A phenylalanine on one of the target's strands sits amid the site considered here, with more strands, loops and a short helical stretch around it. The target is a ClpX-type ZB domain-containing protein from Bosea (the sequence may be just one domain of it), and the binder is a 116-residue nanobody.

Target sequence: MSSHLVRCATHGSDTAAFVCSHLVETLRDGEARGVFWSRDHDGCINAYCSRCADAIDDNGGELTSDIETKFDIQLICEACFTKIAHSNGLREFN

Starting nanobody: EVQLVESGGGLVQAGGSLRLSCAASGSSVSSHLMGWYRQAPGKQRVVVASINSGGSIYYSNSVKGRFTISRDNAKNTVYLQMNSLKPEDTAVYYCWLKSLFMTSYWGQGTQVTVSS

Backbone model:
Amino acid sequence: MSSHLVRCATHGSDTAAFVCSHLVETLRDGEARGVFWSRDHDGCINAYCSRCADAIDDNGGELTSDIETKFDIQLICEACFTKIAHSNGLREFN
Amino acid sequence: EVQLVESGGGLVQAGGSLRLSCAASGSSVSSHLMGWYRQAPGKQRVVVASINSGGSIYYSNSVKGRFTISRDNAKNTVYLQMNSLKPEDTAVYYCWLKSLFMTSYWGQGTQVTVSS
Repeated sequence: MSSHLVRCATHGSDTAAFVCSHLVETLRDGEARGVFWSRDHDGCINAYCSRCADAIDDNGGELTSDIETKFDIQLICEACFTKIAHSNGLREFN
Repeated sequence: EVQLVESGGGLVQAGGSLRLSCAASGSSVSSHLMGWYRQAPGKQRVVVASINSGGSIYYSNSVKGRFTISRDNAKNTVYLQMNSLKPEDTAVYYCWLKSLFMTSYWGQGTQVTVSS
């Protein structure tokens, strides 16, 4: 399976990452929000913060479309996600 | 099952316009990050524009100001209005939908050819 490409103003062409809007704010303010992540079937990072994890828990542990809508998922590059991960204390993430 | 059906591609002269449509079924267009990728012959597939569930929009720099992504929730359809088309916009355009932790869903692709 091939990864999606995205063009990032800072990092050029890179693999796409799909991240909740709350974690994307970490790029601007440096605030840790917790990070839950894995690679999807296409090899792209999918990630959300502790607040979004709480929303899943409040929904009986089920990630439904109604809950996913609230994540407000953004497309960024993997290098940008690496910065988010480091700011959230995942310093060994690469 | 999510299905995406593109339409609106074709042959157009440089400076012309086309409107691409992507009709979705099996999922709501308002619940997901959706958009358009394109692939020129011999090149990698790259994002052109996207719109997320909250309505935030991304455009690649090469199309910004010329292309407009939008959606009609009642018709469950996402559009790409392409104005001021250039020969370098020639590609197969794919509608695309992201569901977290799953493989992305892709349409069949629609050919856009911009002649000089």

All structures and binding effects described here are inferred by computation, not observed. Numbering runs sequentially along each chain rather than following an antibody scheme. Mutations are always in the binder, and each step is compared with the parent, the best design up to that point.

At the start, the binder's CDR3 lies across target F18, N46 and L63, its CDR2 meets target T69 to I73, and its framework touches target H4 and L5.

Step 1 is Y58→Q/T103→S. In CDR2, Y58 hydrogen-bonds to the backbone of target R7; in CDR3, T103 rests on target H41 and bonds to D42. Against the starting design, the variant is predicted to bind tighter, and it becomes the parent. Q58 bonds to the backbone of target L75 instead, while S103 keeps only the D42 bond. Glutamine may suit that strand edge better, though neither mutation is tested alone.

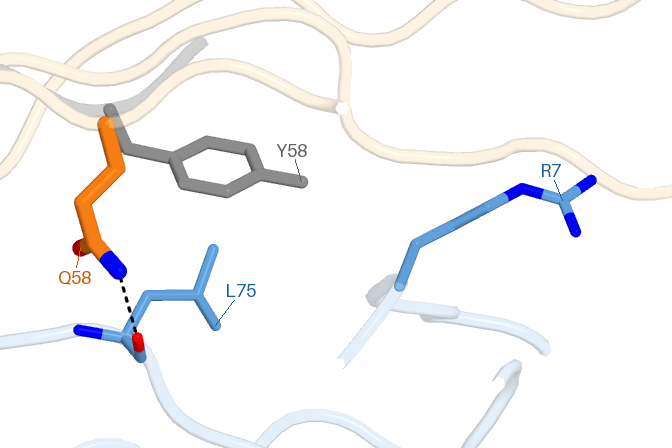
Y58→Q beside target R7 and L75, with the old side chain gray, the new one orange and target residues blue. Dashes in these pictures mark polar contacts in a single prediction; a bond that most other predictions lack is treated as absent in the text.

Step 2 is S30→K/S104→Y. CDR1's S30 only grazes target T69, and CDR3's S104 bonds through its backbone to target D42. The modelled variant engages the target far less strongly than the parent does. No reliable pose emerges, so the cause is uncertain, but a tyrosine may be too bulky beside the D42 loop.

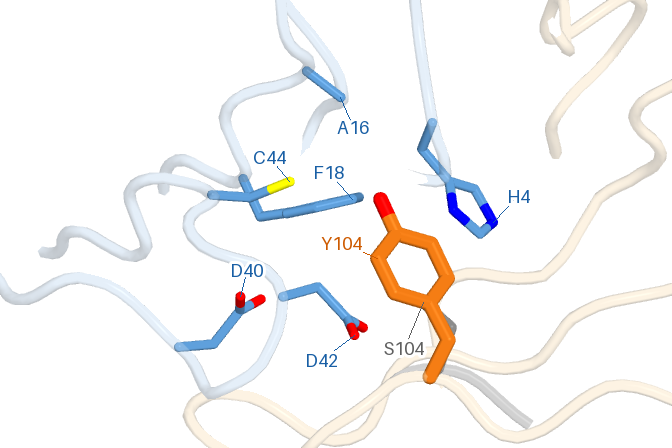
S104→Y with target H4, F18, D40 and D42.

Step 3 is S99→K/F101→S, both in CDR3. S99 brushes target E68, while F101 lies against target N46, Y48 and L63 and makes a backbone bond to N46. The variant is expected to bind about as well as the parent, which stays. S101 keeps the backbone bond without the packing, and K99 hardly reaches the target. New bonds from binder H32 to target S65 and binder R45 to target L5 may offset the missing ring.

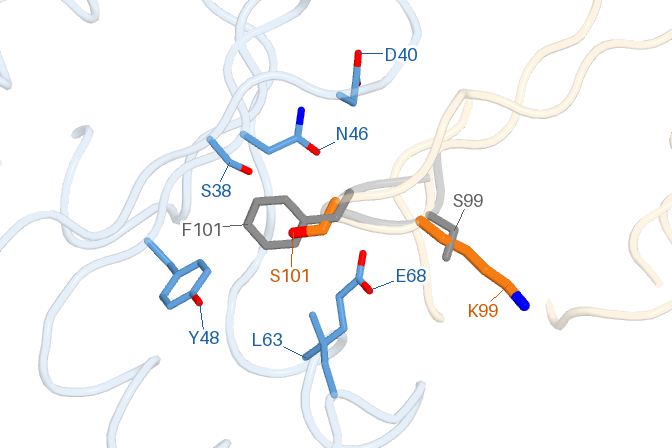
F101→S and S99→K with target N46, Y48, L63 and E68.

Step 4 is S99→D/L100→Q. Next to the lightly engaged S99, L100 nestles among target N46, L63, E68, F71 and I73. The computed verdict is that the pair is strongly destabilizing for binding. The variant has no dependable pose. Plausibly glutamine is too polar for this largely hydrophobic pocket and aspartate is repelled by target E68.

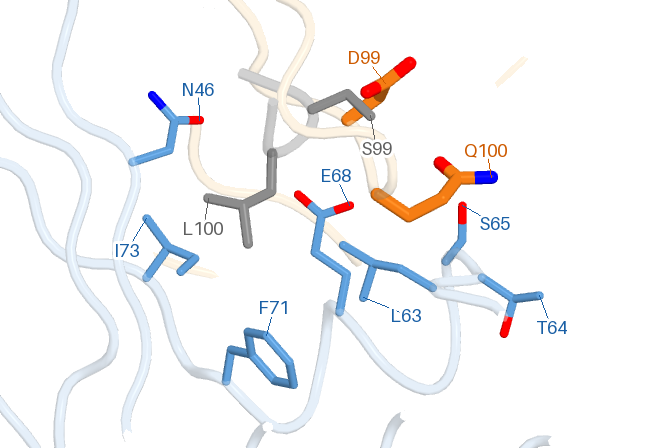
L100→Q and S99→D laid onto the parent's pose, with target L63, E68, F71 and I73.

Step 5 is K98→L/F101→V. CDR3's K98 lies on target F18, forms a salt bridge with D40 and bonds to N46, while F101 covers target N46, Y48 and L63. The prediction: a worse binder. L98 packs against target F18 and I73 but cannot make lysine's polar links, and V101 touches only L63. Binder S103 and S104 also let go of target D42. Since serine at 101 was tolerated in step 3, the lost lysine is the likelier cause.

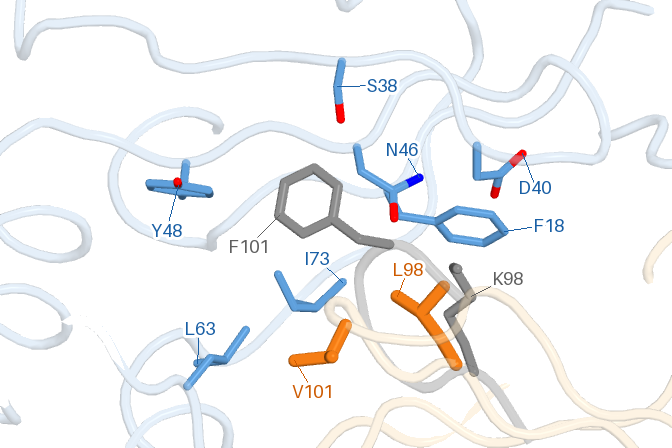
K98→L and F101→V with target F18, D40, N46 and L63.

Step 6 is S53→A/S99→R. CDR2's S53 rests on target T69 and bonds to its backbone and to D72; S99 is barely in reach of target E68. The variant is predicted to gain affinity, and both mutations carry forward. A53 keeps only the T69 packing, but R99 forms a salt bridge with target E68. That charge pair probably outweighs the lost hydrogen bonds.

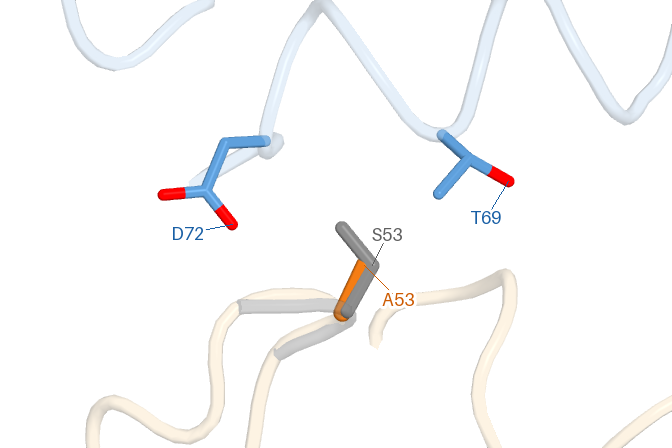
S53→A with target T69 and D72.

Step 7 is G54→N/S56→R/M102→L. In CDR2, G54 makes a backbone bond to target D72 and S56 has no lasting contact; CDR3's M102 skims target D40 and N46. Set against the parent, the modelled variant binds tighter and takes its place. N54 bonds to target D72 and the T69 backbone. R56 pairs with D72, bonds to S21 and lies along Q74, while L102 remains marginal. The richer polar network around this aspartate likely explains the gain, even though binder R99 loses its salt bridge.

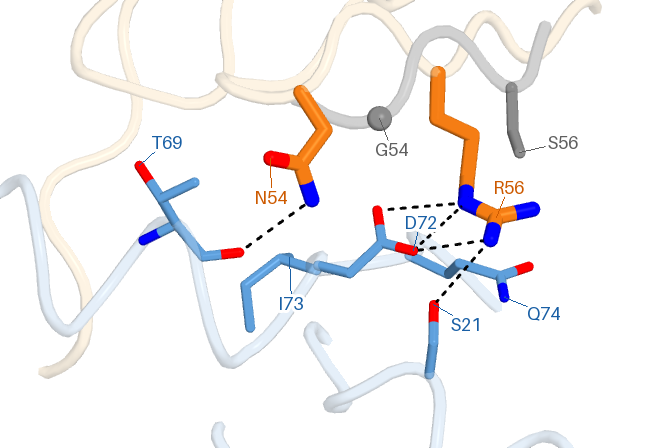
S56→R and G54→N with target S21, T69, D72 and Q74.

Step 8 is N52→Y/N54→G. In CDR2, N52 bonds to target D72 and the I73 backbone, and N54 to D72 and the T69 backbone. The variant is computed to engage the target less strongly than the parent. Y52 lies over target I73, Q74 and L75 without those bonds, and G54 returns to its backbone bond with D72. Packing seems a poor substitute for the asparagines' hydrogen bonds.

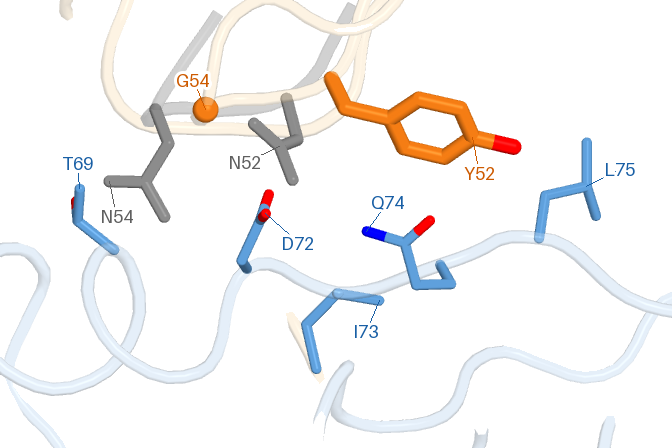
N52→Y and N54→G with target T69, D72, I73, Q74 and L75.

Step 9 is L100→N/F101→I. L100 fills the pocket of target L63, E68, F71 and I73, and F101 sits on target N46, Y48 and L63. The variant is expected to bind less avidly than the parent. I101 keeps the phenylalanine's contacts and adds target I56, whereas N100 holds on to nothing. The vacated pocket is the probable cost, as asparagine is polar and poorly matched to its lining.

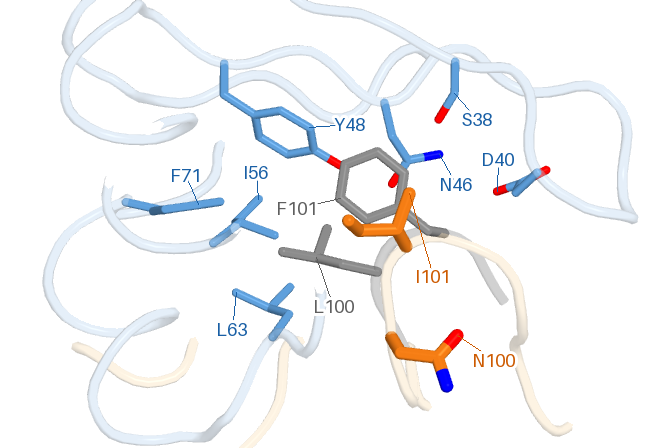
F101→I and L100→N with target N46, Y48, I56, L63 and F71.

Step 10 is S31→Y/Q58→W/F101→Q. CDR1's S31 grazes target S65 and E68, Q58 lies on target Q74 and L75 and bonds to the L75 backbone, and F101 packs on target N46, Y48 and L63. Together the mutations are predicted to destabilize binding. Y31 reaches target S65, Q101 bonds to Y48 and still touches L63, and W58 shifts to V6. Losing the hold on target Q74 and L75 may matter most, but the three effects cannot be separated.

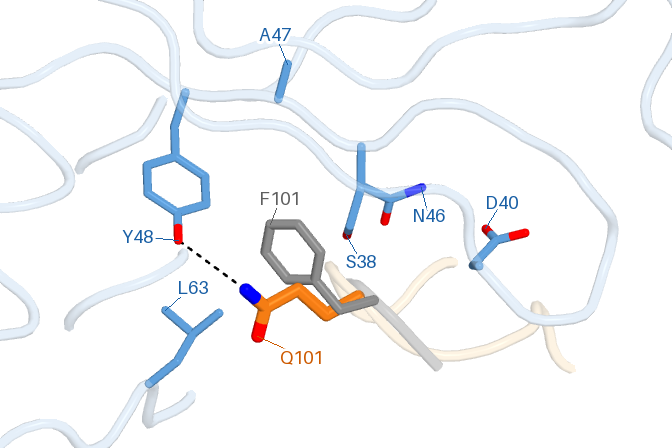
F101→Q with target N46, Y48 and L63.

Step 11 is K98→I/L100→W. K98 links to target D40 and N46 while lying on F18, and L100 occupies its hydrophobic pocket. The result, as modelled, is a far worse binder. I98 retains only target F18. W100 still sits among target L63, F71 and I73, adding F18 and A47 but leaving E68. As in step 5, the salt bridge to D40 is gone, and the large indole may also strain the fit.

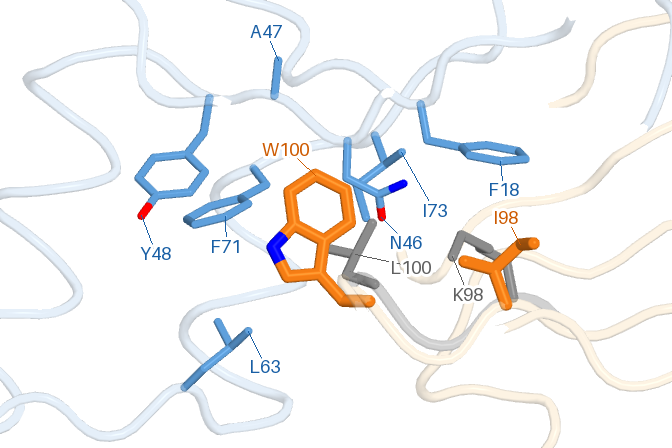
L100→W and K98→I with target F18, N46, L63, F71 and I73.

Step 12 is H32→N/N52→W/Q58→V. CDR1's H32 bonds to target E68, N52 to target D72 and the I73 backbone, and Q58 to the target's L75 backbone. The variant is predicted to lose a great deal of affinity. It finds no trustworthy pose. Tryptophan and valine are unlikely to replace the CDR2 amides along the strand edge, though no single mutation can be blamed.

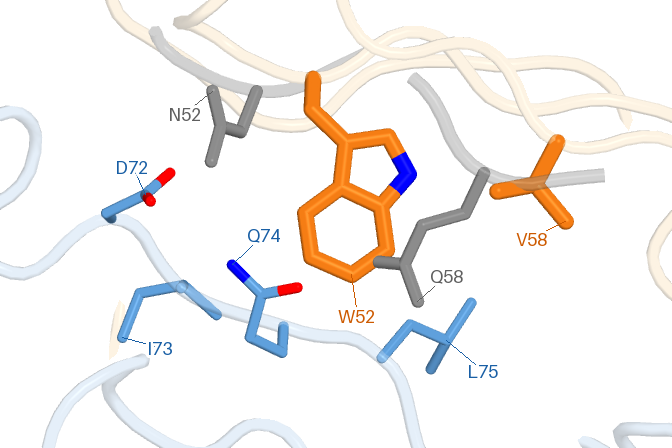
N52→W and Q58→V with target D72, I73, Q74 and L75.

Step 13 is N54→R/R56→I. N54 bonds to target T69 and D72, while R56 pairs with D72, bonds to S21 and lies along Q74. Compared with the parent, predicted binding is far weaker. R54 takes over the salt bridge, and I56 touches only target Q74. Binder N52 loses its bond to the D72 side chain, and binder Q58 its packing. The position of the positive charge apparently matters, since moving it disturbs the surrounding network.

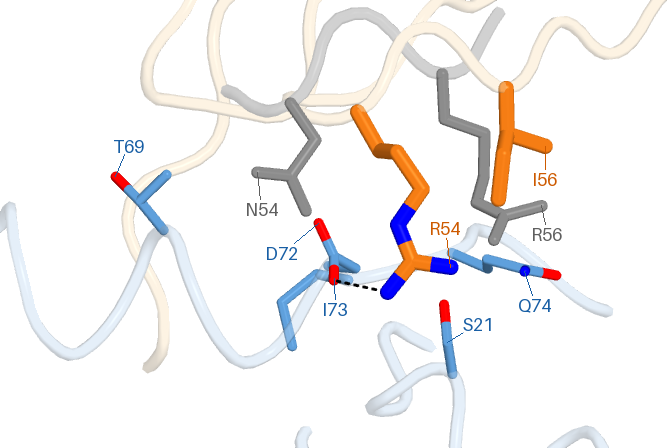
R56→I and N54→R with target S21, T69, D72 and Q74.

Step 14 is M34→A/A53→S. CDR1's M34 makes no steady contact with the target, and A53 now only brushes target T69. The modelled variant engages the target more strongly than the parent and replaces it. The restored S53 bonds to target T69. Binder R99 regains its salt bridge with target E68 and also meets S65 and the L63 backbone. A34 stays out of contact, so any contribution is presumably indirect, perhaps through how the loops settle.

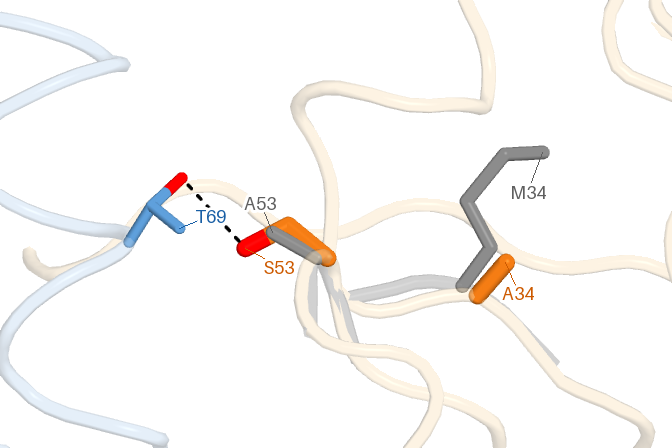
A53→S and M34→A with target T69.

Step 15 is N52→R/S53→T. N52 bonds to target D72 and the I73 backbone, and S53 to target T69. The variant is expected to bind less avidly than the parent. R52 pairs with target D72 and bonds to Q74 but gives up the I73 backbone, and T53 scarcely meets T69. Binder R56 and Q58 both come off target Q74, suggesting that another arginine crowds its neighbours.

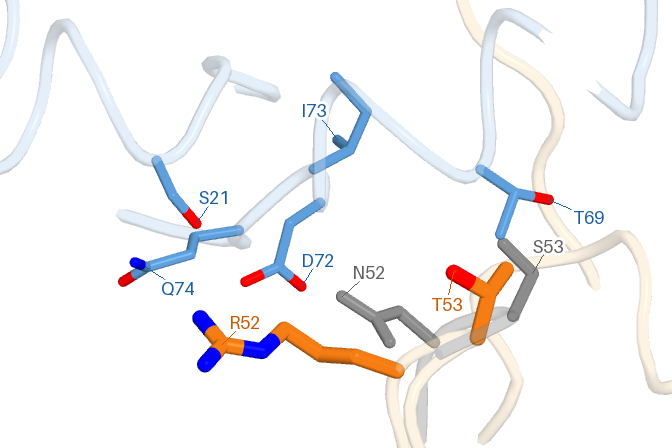
N52→R and S53→T with target T69, D72, I73 and Q74.

Step 16 is R99→K/S104→A. R99 contacts target L63 and S65 and pairs with E68; S104 bonds to target H4 and, through its backbone, to D42. The computed verdict is roughly neutral for binding, and the parent stays. K99 bonds only to target S65, and A104 keeps the backbone bond. Neither the E68 salt bridge nor the H4 bond seems essential in this design.

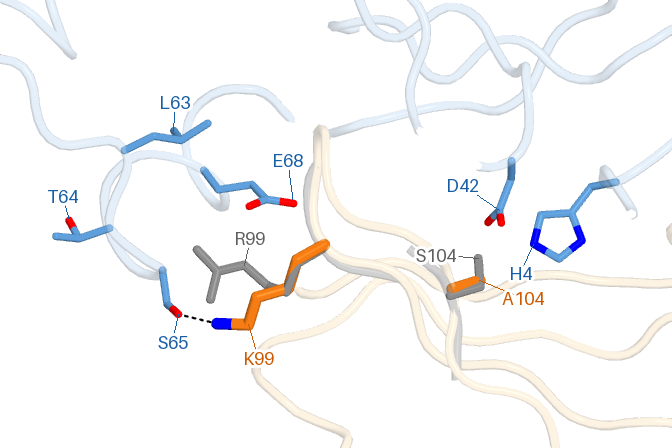
R99→K and S104→A with target H4, D42, L63, S65 and E68.

Step 17 is N54→H/S103→K. N54 bonds to target D72 and the T69 backbone, while S103 hovers near target H41 and D42. The prediction: no real change in binding, so the parent is kept. H54 rests against target D72 without those bonds, and K103 is as loosely engaged as the serine. Both positions appear to have some latitude, perhaps helped by a new bond from binder S104 to target D42.

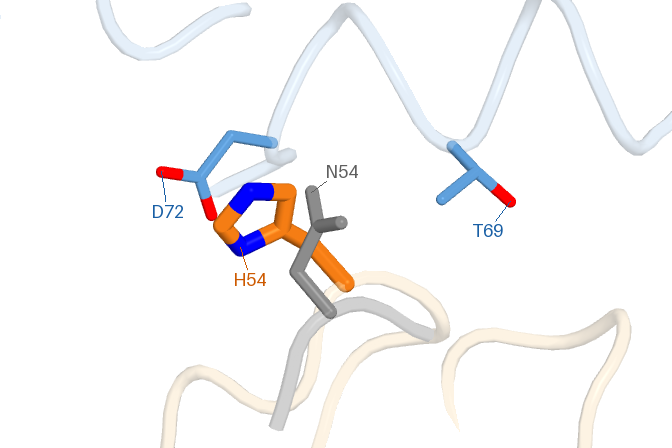
N54→H with target T69 and D72.

Step 18 is Q58→S/F101→Y. Q58 lies on target Q74 and L75 and bonds to the L75 backbone; F101 covers target N46, Y48 and L63. The variant is predicted to lose affinity. Y101 reproduces the phenylalanine's contacts, but S58 makes none that last. Serine is probably too short to reach the strand.

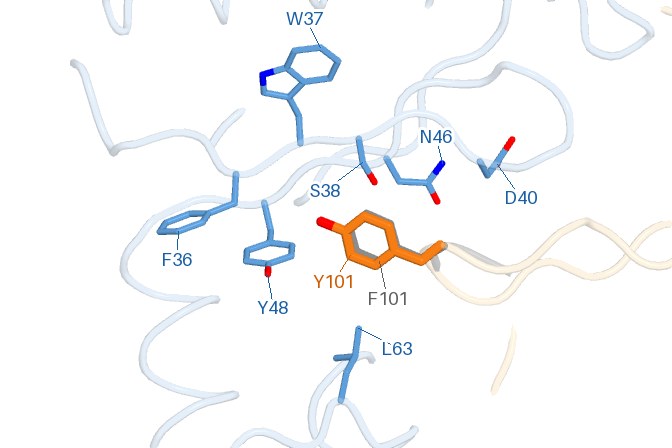
F101→Y with target N46, Y48 and L63.

Step 19 is W96→S/L100→F. CDR3's W96 lies on target H4 and F18, and L100 sits among target F18, N46, L63, E68, F71 and I73. Variant and parent are predicted to bind about the same, and the parent remains. S96 loses contact, while F100 keeps the leucine's partners and adds target A47 and Y48. A fuller pocket may compensate for the missing tryptophan.

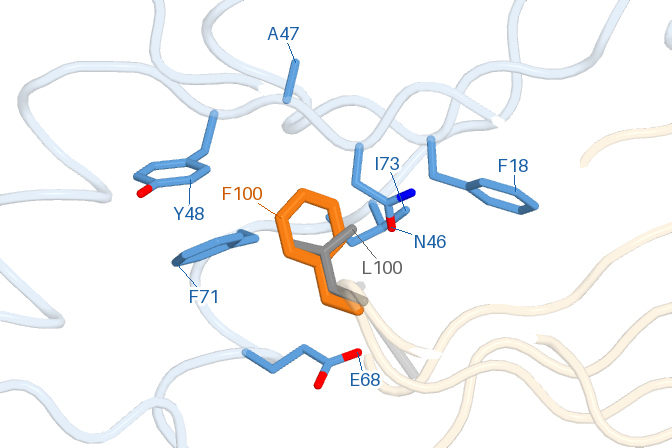
L100→F with target F18, A47, Y48, F71 and I73.

The best design overall comes from step 14 and is predicted to bind far better than the start, with a confidently modelled interface. It carries M34→A/G54→N/S56→R/Y58→Q/S99→R/M102→L/T103→S, with position 53 back at serine.

Final nanobody: EVQLVESGGGLVQAGGSLRLSCAASGSSVSSHLAGWYRQAPGKQRVVVASINSNGRIQYSNSVKGRFTISRDNAKNTVYLQMNSLKPEDTAVYYCWLKRLFLSSYWGQGTQVTVSS

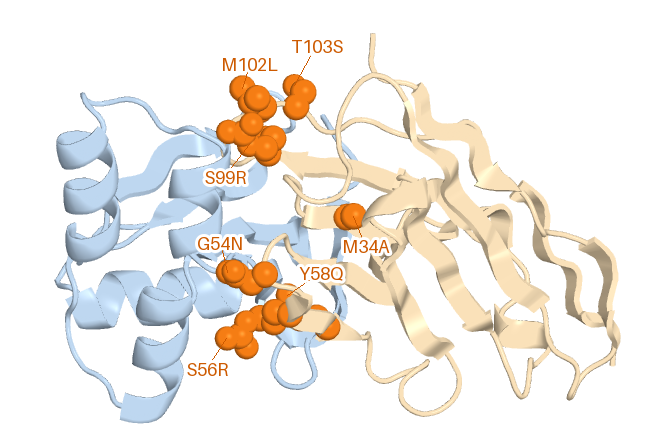
The whole final complex, with the target pale blue, the binder pale orange and side chains that differ from the start as orange spheres.

For this target, the predictions favor a hydrophobic anchor in CDR3 and a polar network in CDR2, although mutations were made in groups and individual roles are inferred. Binder position 100 suits leucine, or possibly phenylalanine, in the pocket of target L63, F71 and I73. Beside it, binder K98 supplies both a nonpolar stem for target F18 and a charge for D40. Arginine at 99 complements target E68, with lysine tolerated. Position 101 keeps its backbone bond to target N46 with most side chains tried, and phenylalanine adds packing on Y48 and L63.

Along target T69 to L75, the favored binder residues are asparagine at 52, serine at 53, asparagine or histidine at 54, arginine at 56 to pair with target D72, and glutamine at 58 to reach the L75 backbone. The binder's framework completes the interface against target H4, L5 and V6.

The predictions argue against polar side chains at binder position 100, purely hydrophobic ones at 98, larger ones at 52, and replacing Q58 or moving the arginine from 56 to 54. Aspartate at 99, tryptophan at 100 and tyrosine at 104 are also suspect, each having appeared only in a variant predicted to bind far more weakly.